# Side-chain swaps in a minibinder for an archaeal Lrp/AsnC regulator

The target is an Lrp/AsnC family transcriptional regulator from Archaea.

Target sequence: MKTKQTKTTEEQVELDETDKRILLEFRTNCRRSYRELSEAIGISPAALIERVKRLEKSGVIKGHVSSLDFLKIGYEFMGIIDIRIESGYLLEAQEKISKLRGVYAVYDVTGDHDSLALVLCKSRNELSALIKKILSVPHVTRTNTSIVLNVVKDPFEFREI

Starting minibinder: RLIKKVLSIKEPKLFKGYQVYTIEFEDQNGEVGSLFLFVKEDDAFILPGDSGNIFIDPDDKEDIDFLKEQVQ

Structure prediction before any mutation:
Amino acid sequence: MKTKQTKTTEEQVELDETDKRILLEFRTNCRRSYRELSEAIGISPAALIERVKRLEKSGVIKGHVSSLDFLKIGYEFMGIIDIRIESGYLLEAQEKISKLRGVYAVYDVTGDHDSLALVLCKSRNELSALIKKILSVPHVTRTNTSIVLNVVKDPFEFREI
Amino acid sequence: RLIKKVLSIKEPKLFKGYQVYTIEFEDQNGEVGSLFLFVKEDDAFILPGDSGNIFIDPDDKEDIDFLKEQVQ
């Protein structure tokens, strides 16, 4: 599934209580069969299929992915990097930063810094090299790195519908 | 050695057995930045914090040895 990179406005979608139950089940376990899920919710399998298709077509459901523990895979270093970029070059620099290996997220933010990048690296040398690469992106003038000591709450734990 | 002098040292935090010091420094050119010194019994390294144009080699022995003296 693809998301358009330049789209900045999202339409709100009206959700009824059944839609919310479906979304909550998918946030906790998306490997349940449609038969099992329809029984749990109390609707027919056909009705469930139609609702899921609508939620996917509307973009409320953007896709289906696994939640991974990157520390167990070997990503020992997680960083939060505040990035200052020369006026007029924000989008250009952010796009280049977003394509760097190890960059997990890039946000356009308010405040004293122009962008915030989240990074995952397997070693201290990879992290140092990635920071150097970010500083080498044209029009990036300064970085400030925070090393994540511990993850207290993971974004996949957000289950409010 | 890149680091000329230490300007400040925050109290350390723990990370995977390391004591982690946040250190503000002045380099040999007078530029000010910050870095993190990671220290445990058998290993030490550094990572950049607010570094501007200052390049930090994580395994630079001269800088690491100097910084270890400053936090003792």

Every structure and binding outcome here is a computed prediction, with no experiment behind it.

## 1. Mutant V32E

Will V32E let the binder engage the target more strongly?

Prediction: No, about as strongly. The binder's V32, on strand 4, only grazes target R142, and glutamate does the same. The opposite charges could attract, but no salt bridge forms in the model. The starting design remains the current lead.

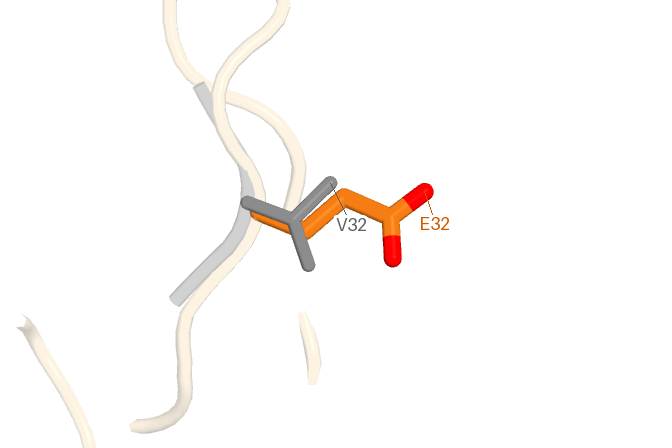
Close-up of V32E, with the old side chain in gray and the new one in orange; target residues, blue in these close-ups, are too distant to appear here. Only one of the repeated predictions is pictured each time, with dashes for its possible hydrogen bonds; the discussion ignores those that don't recur across predictions.

## 2. Mutant K16G, P48D, G49K

True or false: K16G, P48D and G49K together strengthen binding to the target.

Prediction: False; modelled binding gets far weaker. In the current lead, loop residue K16 forms a salt bridge with target E76 and a hydrogen bond to its backbone. On binder strand 5, P48 rests against target I131, and G49 pairs backbone to backbone with target T145.

The mutant cannot be placed reliably on the target. Losing the lysine's charge, putting an acid beside nonpolar I131 or crowding the strand pairing could each contribute. None of the swaps is kept.

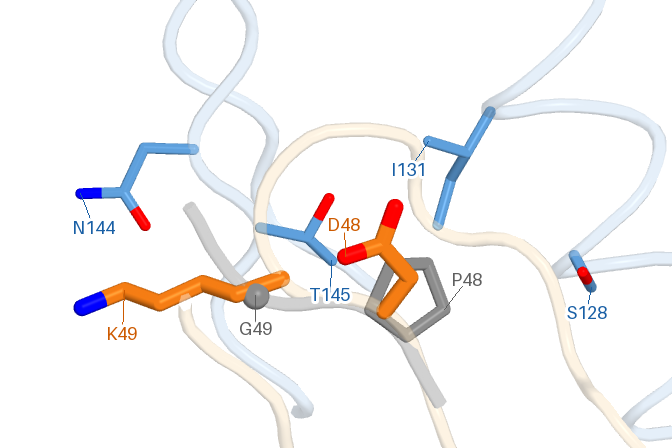
G49K and P48D laid onto the earlier design's pose, with target S128, I131, N144 and T145.

## 3. Mutant S51N

If we swap in S51N, does the binder hold onto the target any differently?

Prediction: Yes, it is expected to hold on better. S51, in the binder loop after strand 5, makes only fleeting contact with target T143. Asparagine lies against target R142 and forms a backbone-to-backbone hydrogen bond with T143.

Since that bond uses main-chain atoms, asparagine probably helps by settling the loop into a shape that extends the pairing along the target's strand. S51N joins the current lead.

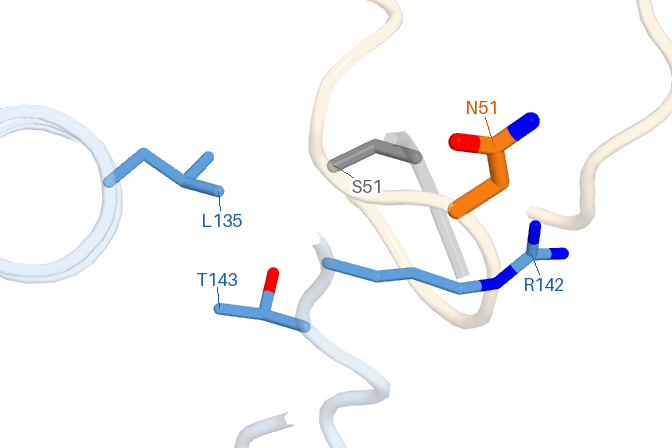
S51N beside target L135, R142 and T143.

## 4. Mutant I46V

Compare the I46V mutant with the current lead: which binds the target more tightly?

Prediction: The I46V mutant, as modelled. Position 46 lies on binder strand 5, and neither isoleucine nor valine there has a lasting contact with the target. The visible gain is elsewhere, as binder F36 now also meets target S146.

Valine keeps the branched shape that suits a strand while shedding a carbon, which may let the sheet sit more snugly. The contacts leave that explanation unproven. I46V is carried forward.

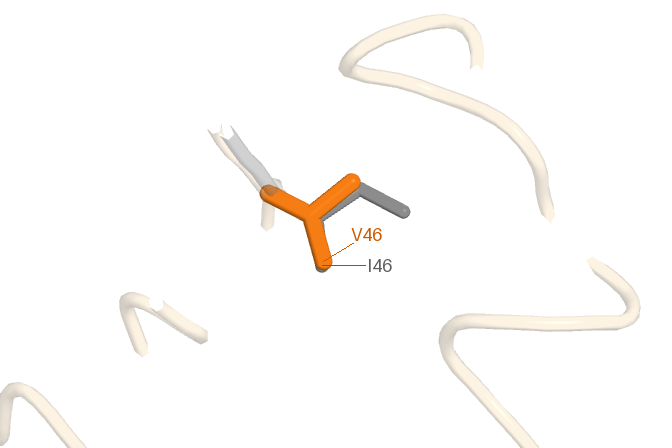
I46V, with no target residue near enough to be drawn.

## 5. Mutant L14I, F15M, G49A

Is binding to the target enhanced by L14I, F15M and G49A?

Prediction: No, computed binding is diminished. The swapped residues keep their partners. On binder strand 2, I14 still brushes target L149 and M15 still touches F77 and L149, while A49 retains the backbone bond to target T145.

The surroundings shift, however. Binder K16 gains target L71, and L47 trades target L127 for S128. F36 loses target S146, and N51 loses its backbone bond to T143. An added methyl at 49 might disturb the strand pairing, but the two other swaps cloud the cause. The current lead stands.

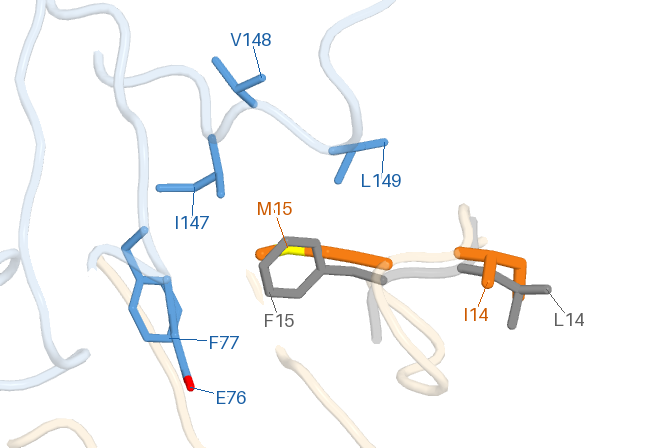
F15M and L14I near target E76, F77, I147, V148 and L149.

## 6. Mutant F36L

Is this binder improved by F36L?

Prediction: It appears not; predicted binding worsens greatly. From binder strand 4, the F36 ring covers target T145, S146 and I147. Leucine only skims T145 and I147.

Binder L47 also loses target F77 and R124, and K16 loses its hydrogen bond to the E76 backbone. New contacts from F15 to target I147 and from K16 to E76 do not compensate. Leucine is hydrophobic too, so the ring's broad, flat shape seems to be what this stretch of target strand needs. F36 stays.

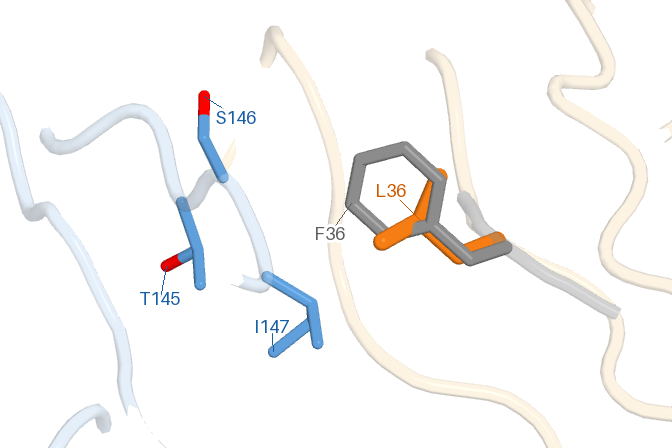
F36L opposite target T145, S146 and I147.

## 7. Mutant F15Y

Will F15Y let the binder engage the target more strongly?

Prediction: No, about as strongly. Like phenylalanine, tyrosine at this strand 2 position nestles against target F77 and L149. It also adds a hydrogen bond to the backbone of target E76. That bond brings no clear computed gain, perhaps because a polar group must give up water to form it. The swap is not adopted here.

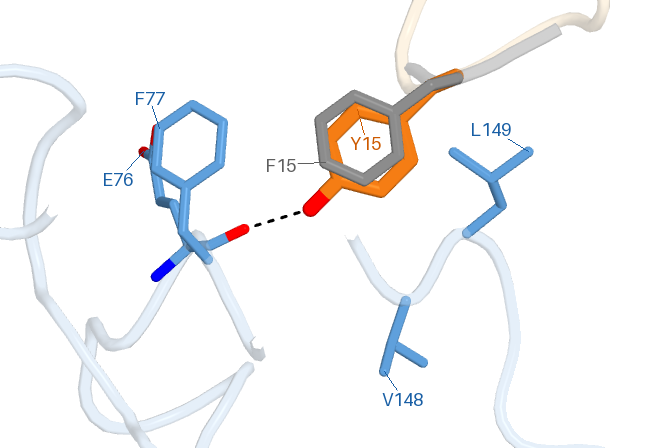
F15Y with target E76, F77, V148 and L149.

## 8. Mutant K16V, D50H, F55Q

True or false: combining K16V, D50H and F55Q strengthens binding to the target.

Prediction: False; binding is predicted to get much weaker. Valine at binder position 16 loses the lysine's hydrogen bond to the target's E76 backbone. On strand 5, H50 still touches target N144 but lacks aspartate's salt bridge to R142 and its backbone hydrogen bond to N144. In the following loop, Q55 meets target K132 as F55 does.

Binder N51 picks up a backbone hydrogen bond to N144, evidently too little to compensate. The lost polar links are a plausible cause, though no swap is isolated. All three are dropped.

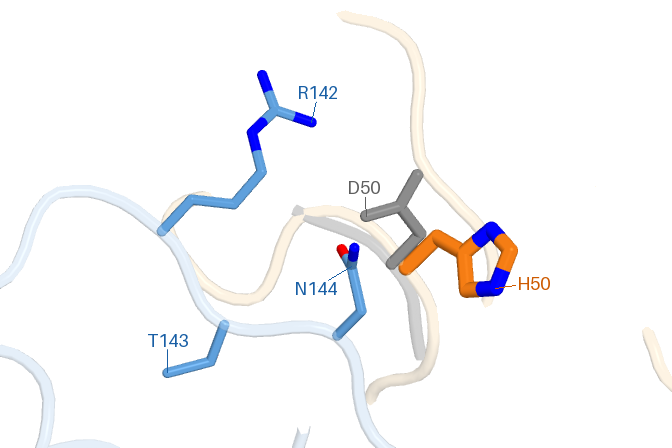
D50H next to target R142, T143 and N144.

## 9. Mutant G49N

If we swap in G49N, does the binder hold onto the target any differently?

Prediction: Yes, it loses some hold in the model. The backbone bond from position 49 to target T145 survives, but nearby binder residues lose partners: L47 parts from target L127, D50 stops nestling against N144, and N51 leaves R142. Binder F55 gains target L135.

Glycine's lack of a side chain probably lets the two strands approach closely, a reading consistent with the alanine and lysine mutants as well. G49 is retained.

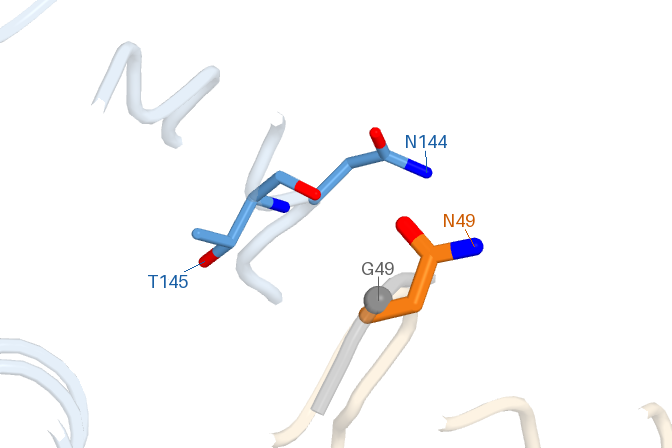
G49N facing target N144 and T145.

## 10. Mutant K16W, D43W, L47W

Compare the K16W, D43W, L47W mutant with the current lead: which binds the target more tightly?

Prediction: The current lead, by a wide computed margin. There, K16 bonds to the target's E76 backbone, and D43, on strand 5, forms a salt bridge with target R124. L47 fits among target F77, R124, L127 and I147, where a helix meets the strands.

With three tryptophans, the model finds no dependable bound arrangement. The swaps remove an acid that pairs with R124 and may overfill the space around position 47, but their effects cannot be separated. They are discarded.

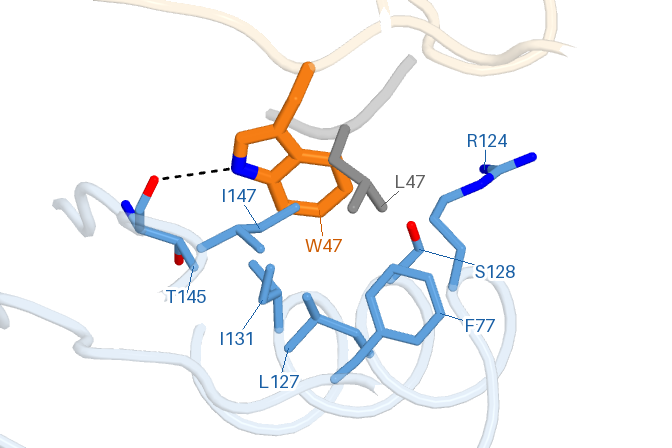
L47W among target residues including F77, R124, L127 and I147.

## 11. Mutant F15D, F38Y, L47P

Is binding to the target enhanced by F15D, F38Y and L47P?

Prediction: No, modelled binding is sharply diminished. In the current lead, F15 lies against target F77 and L149, strand 4's F38 against I147, and L47 in its mostly nonpolar niche.

The mutant's placement is too uncertain to read contacts from. Aspartate is a poor match for a greasy patch, and proline lacks the backbone NH that strands use for pairing. Either could be responsible, so little can be said about F38Y. The current lead is unchanged.

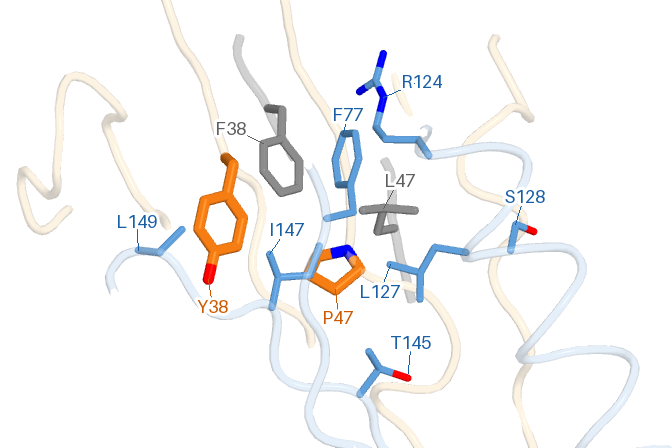
L47P and F38Y with target residues including F77, R124, L127, I147 and L149.

## 12. Mutant F15L, F45H, L47I

Is this binder improved by F15L, F45H and L47I?

Prediction: It appears not; predicted binding worsens severely. All three original binder residues touch target F77, and strand 5's F45 and L47 also touch target R124. No trustworthy complex emerges for the mutant.

Leucine trims position 15, histidine makes 45 more polar, and isoleucine moves the branch point at 47 toward the backbone. Each change is modest, but together they may spoil the fit around F77. None is kept.

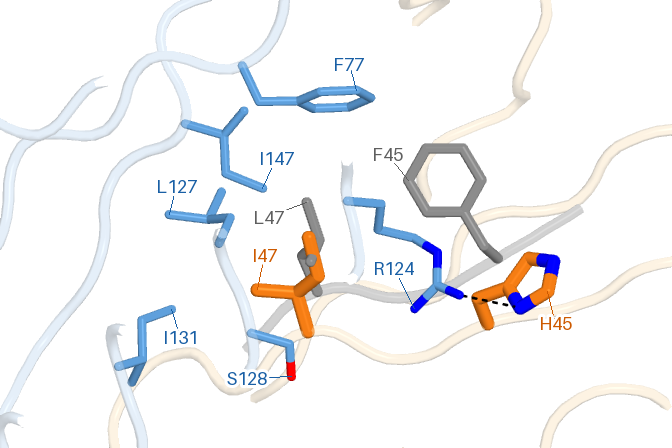
L47I and F45H near target residues including F77, R124, L127 and I147.

## 13. Mutant K13Y, K16E, V32E

Will K13Y, K16E and V32E let the binder engage the target more strongly?

Prediction: No, less strongly in the model. On binder strand 2, Y13 leans on target L149 as the lysine does. E32 gains a backbone hydrogen bond to target R142, while E16 loses steady contact with the target. Elsewhere, binder F36 loses target S146, L47 loses I147, and N51 loses R142.

V32E alone makes little predicted difference in the starting design, so suspicion falls on the others, especially K16E, which puts an acid near acidic E76. That remains an inference. The current lead stays.

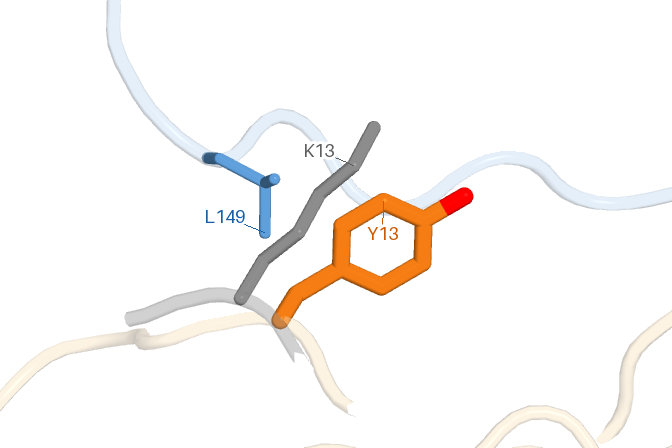
K13Y beside target L149.

## 14. Mutant L14Y, F15Y, D63E

True or false: L14Y, F15Y and D63E together strengthen binding to the target.

Prediction: True, computed binding improves. Binder Y15 keeps target F77 and L149 and adds the hydrogen bond to the E76 backbone. Y14, like leucine, only brushes target L149. Position 63, in the binder's helix, has no sustained target contact with either acid.

F15Y alone gives the same bond without a clear gain, so the contacts do not explain this result. The other swaps may steady the binder or work in concert with Y15. All three enter the current lead.

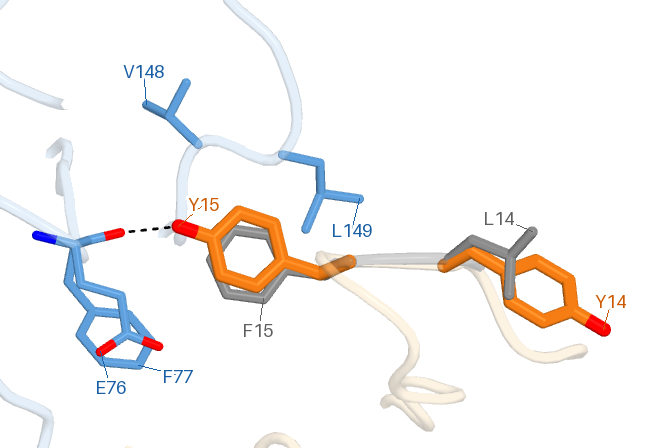
F15Y and L14Y near target E76, F77, V148 and L149.

## 15. Mutant F45I, L47I, D59A

If we swap in F45I, L47I and D59A, does the binder hold onto the target any differently?

Prediction: Yes, it is expected to lose much of its hold. In the current lead all three positions meet target R124: F45 and L47 lie against it and F77, while loop residue D59 forms a salt bridge with it.

The model cannot settle on a reliable way to dock the mutant. Removing a ring, reshaping the leucine and deleting a charge may together undo the grip on R124. The swaps are set aside.

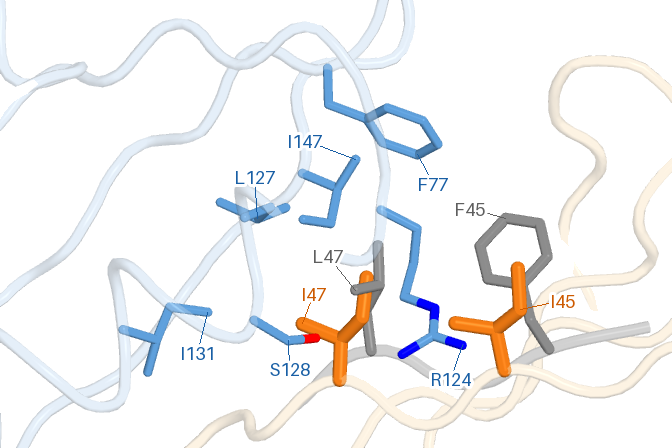
L47I and F45I with target residues including F77, R124, L127 and I147.

## 16. Mutant F38W

Compare the F38W mutant with the current lead: which binds the target more tightly?

Prediction: The current lead, as modelled. Binder F38 rests on target I147. Tryptophan keeps that contact and reaches target F77 too, but binder Y15 loses its own contact with F77. The larger ring seems to displace a well-placed neighbor, so F38 stays.

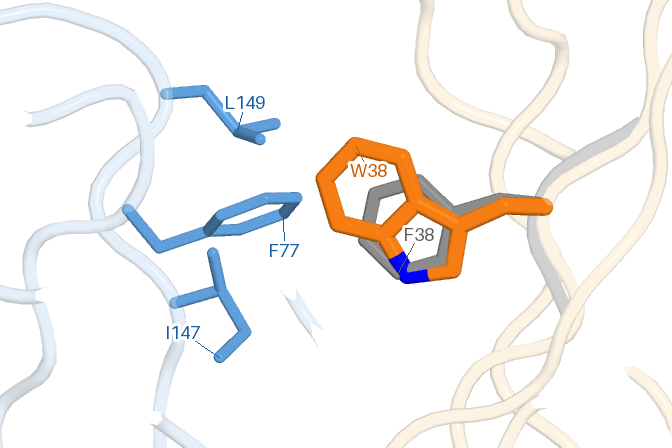
F38W near target F77, I147 and L149.

## What does this target want from a binder?

The best design is mutant 14, which carries L14Y, F15Y, I46V, S51N and D63E. It is predicted to bind far better than the starting design, with a confidently modelled interface.

Final sequence: RLIKKVLSIKEPKYYKGYQVYTIEFEDQNGEVGSLFLFVKEDDAFVLPGDNGNIFIDPDDKEEIDFLKEQVQ

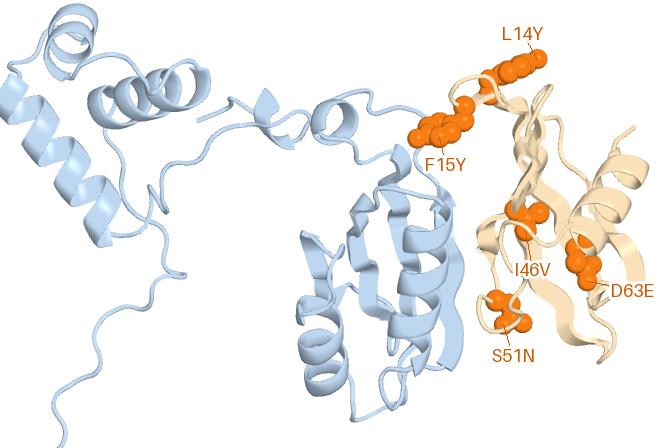
The whole final complex, with the target in pale blue, the binder in pale orange and the side chains that differ from the start as orange spheres.

The predictions favor close backbone pairing along the target's T141–T145 strand. Binder G49 bonds to T145, N51 and G52 to T143, and N53 to T141. Glycine is preferred at 49, and asparagine over serine at 51.

They also favor a well-fitted hydrophobic surface over target F77, I147 and L149, made of phenylalanine at binder positions 36, 38 and 45, tyrosine or phenylalanine at 15, and leucine at 47. Around it, binder D43 and D59 pair with target R124, D50 pairs with R142, and K16 reaches the E76 backbone. The case for 15, 45, 47 and these charged residues rests largely on contacts and combined swaps.

The modelled results argue against leucine at 36, tryptophan at 38, adding a side chain at 49, and stripping away several charged or hydrophobic contacts at once. An extra contact alone does not ensure a predicted gain, while a small change with no direct target contact, such as I46V, can bring one.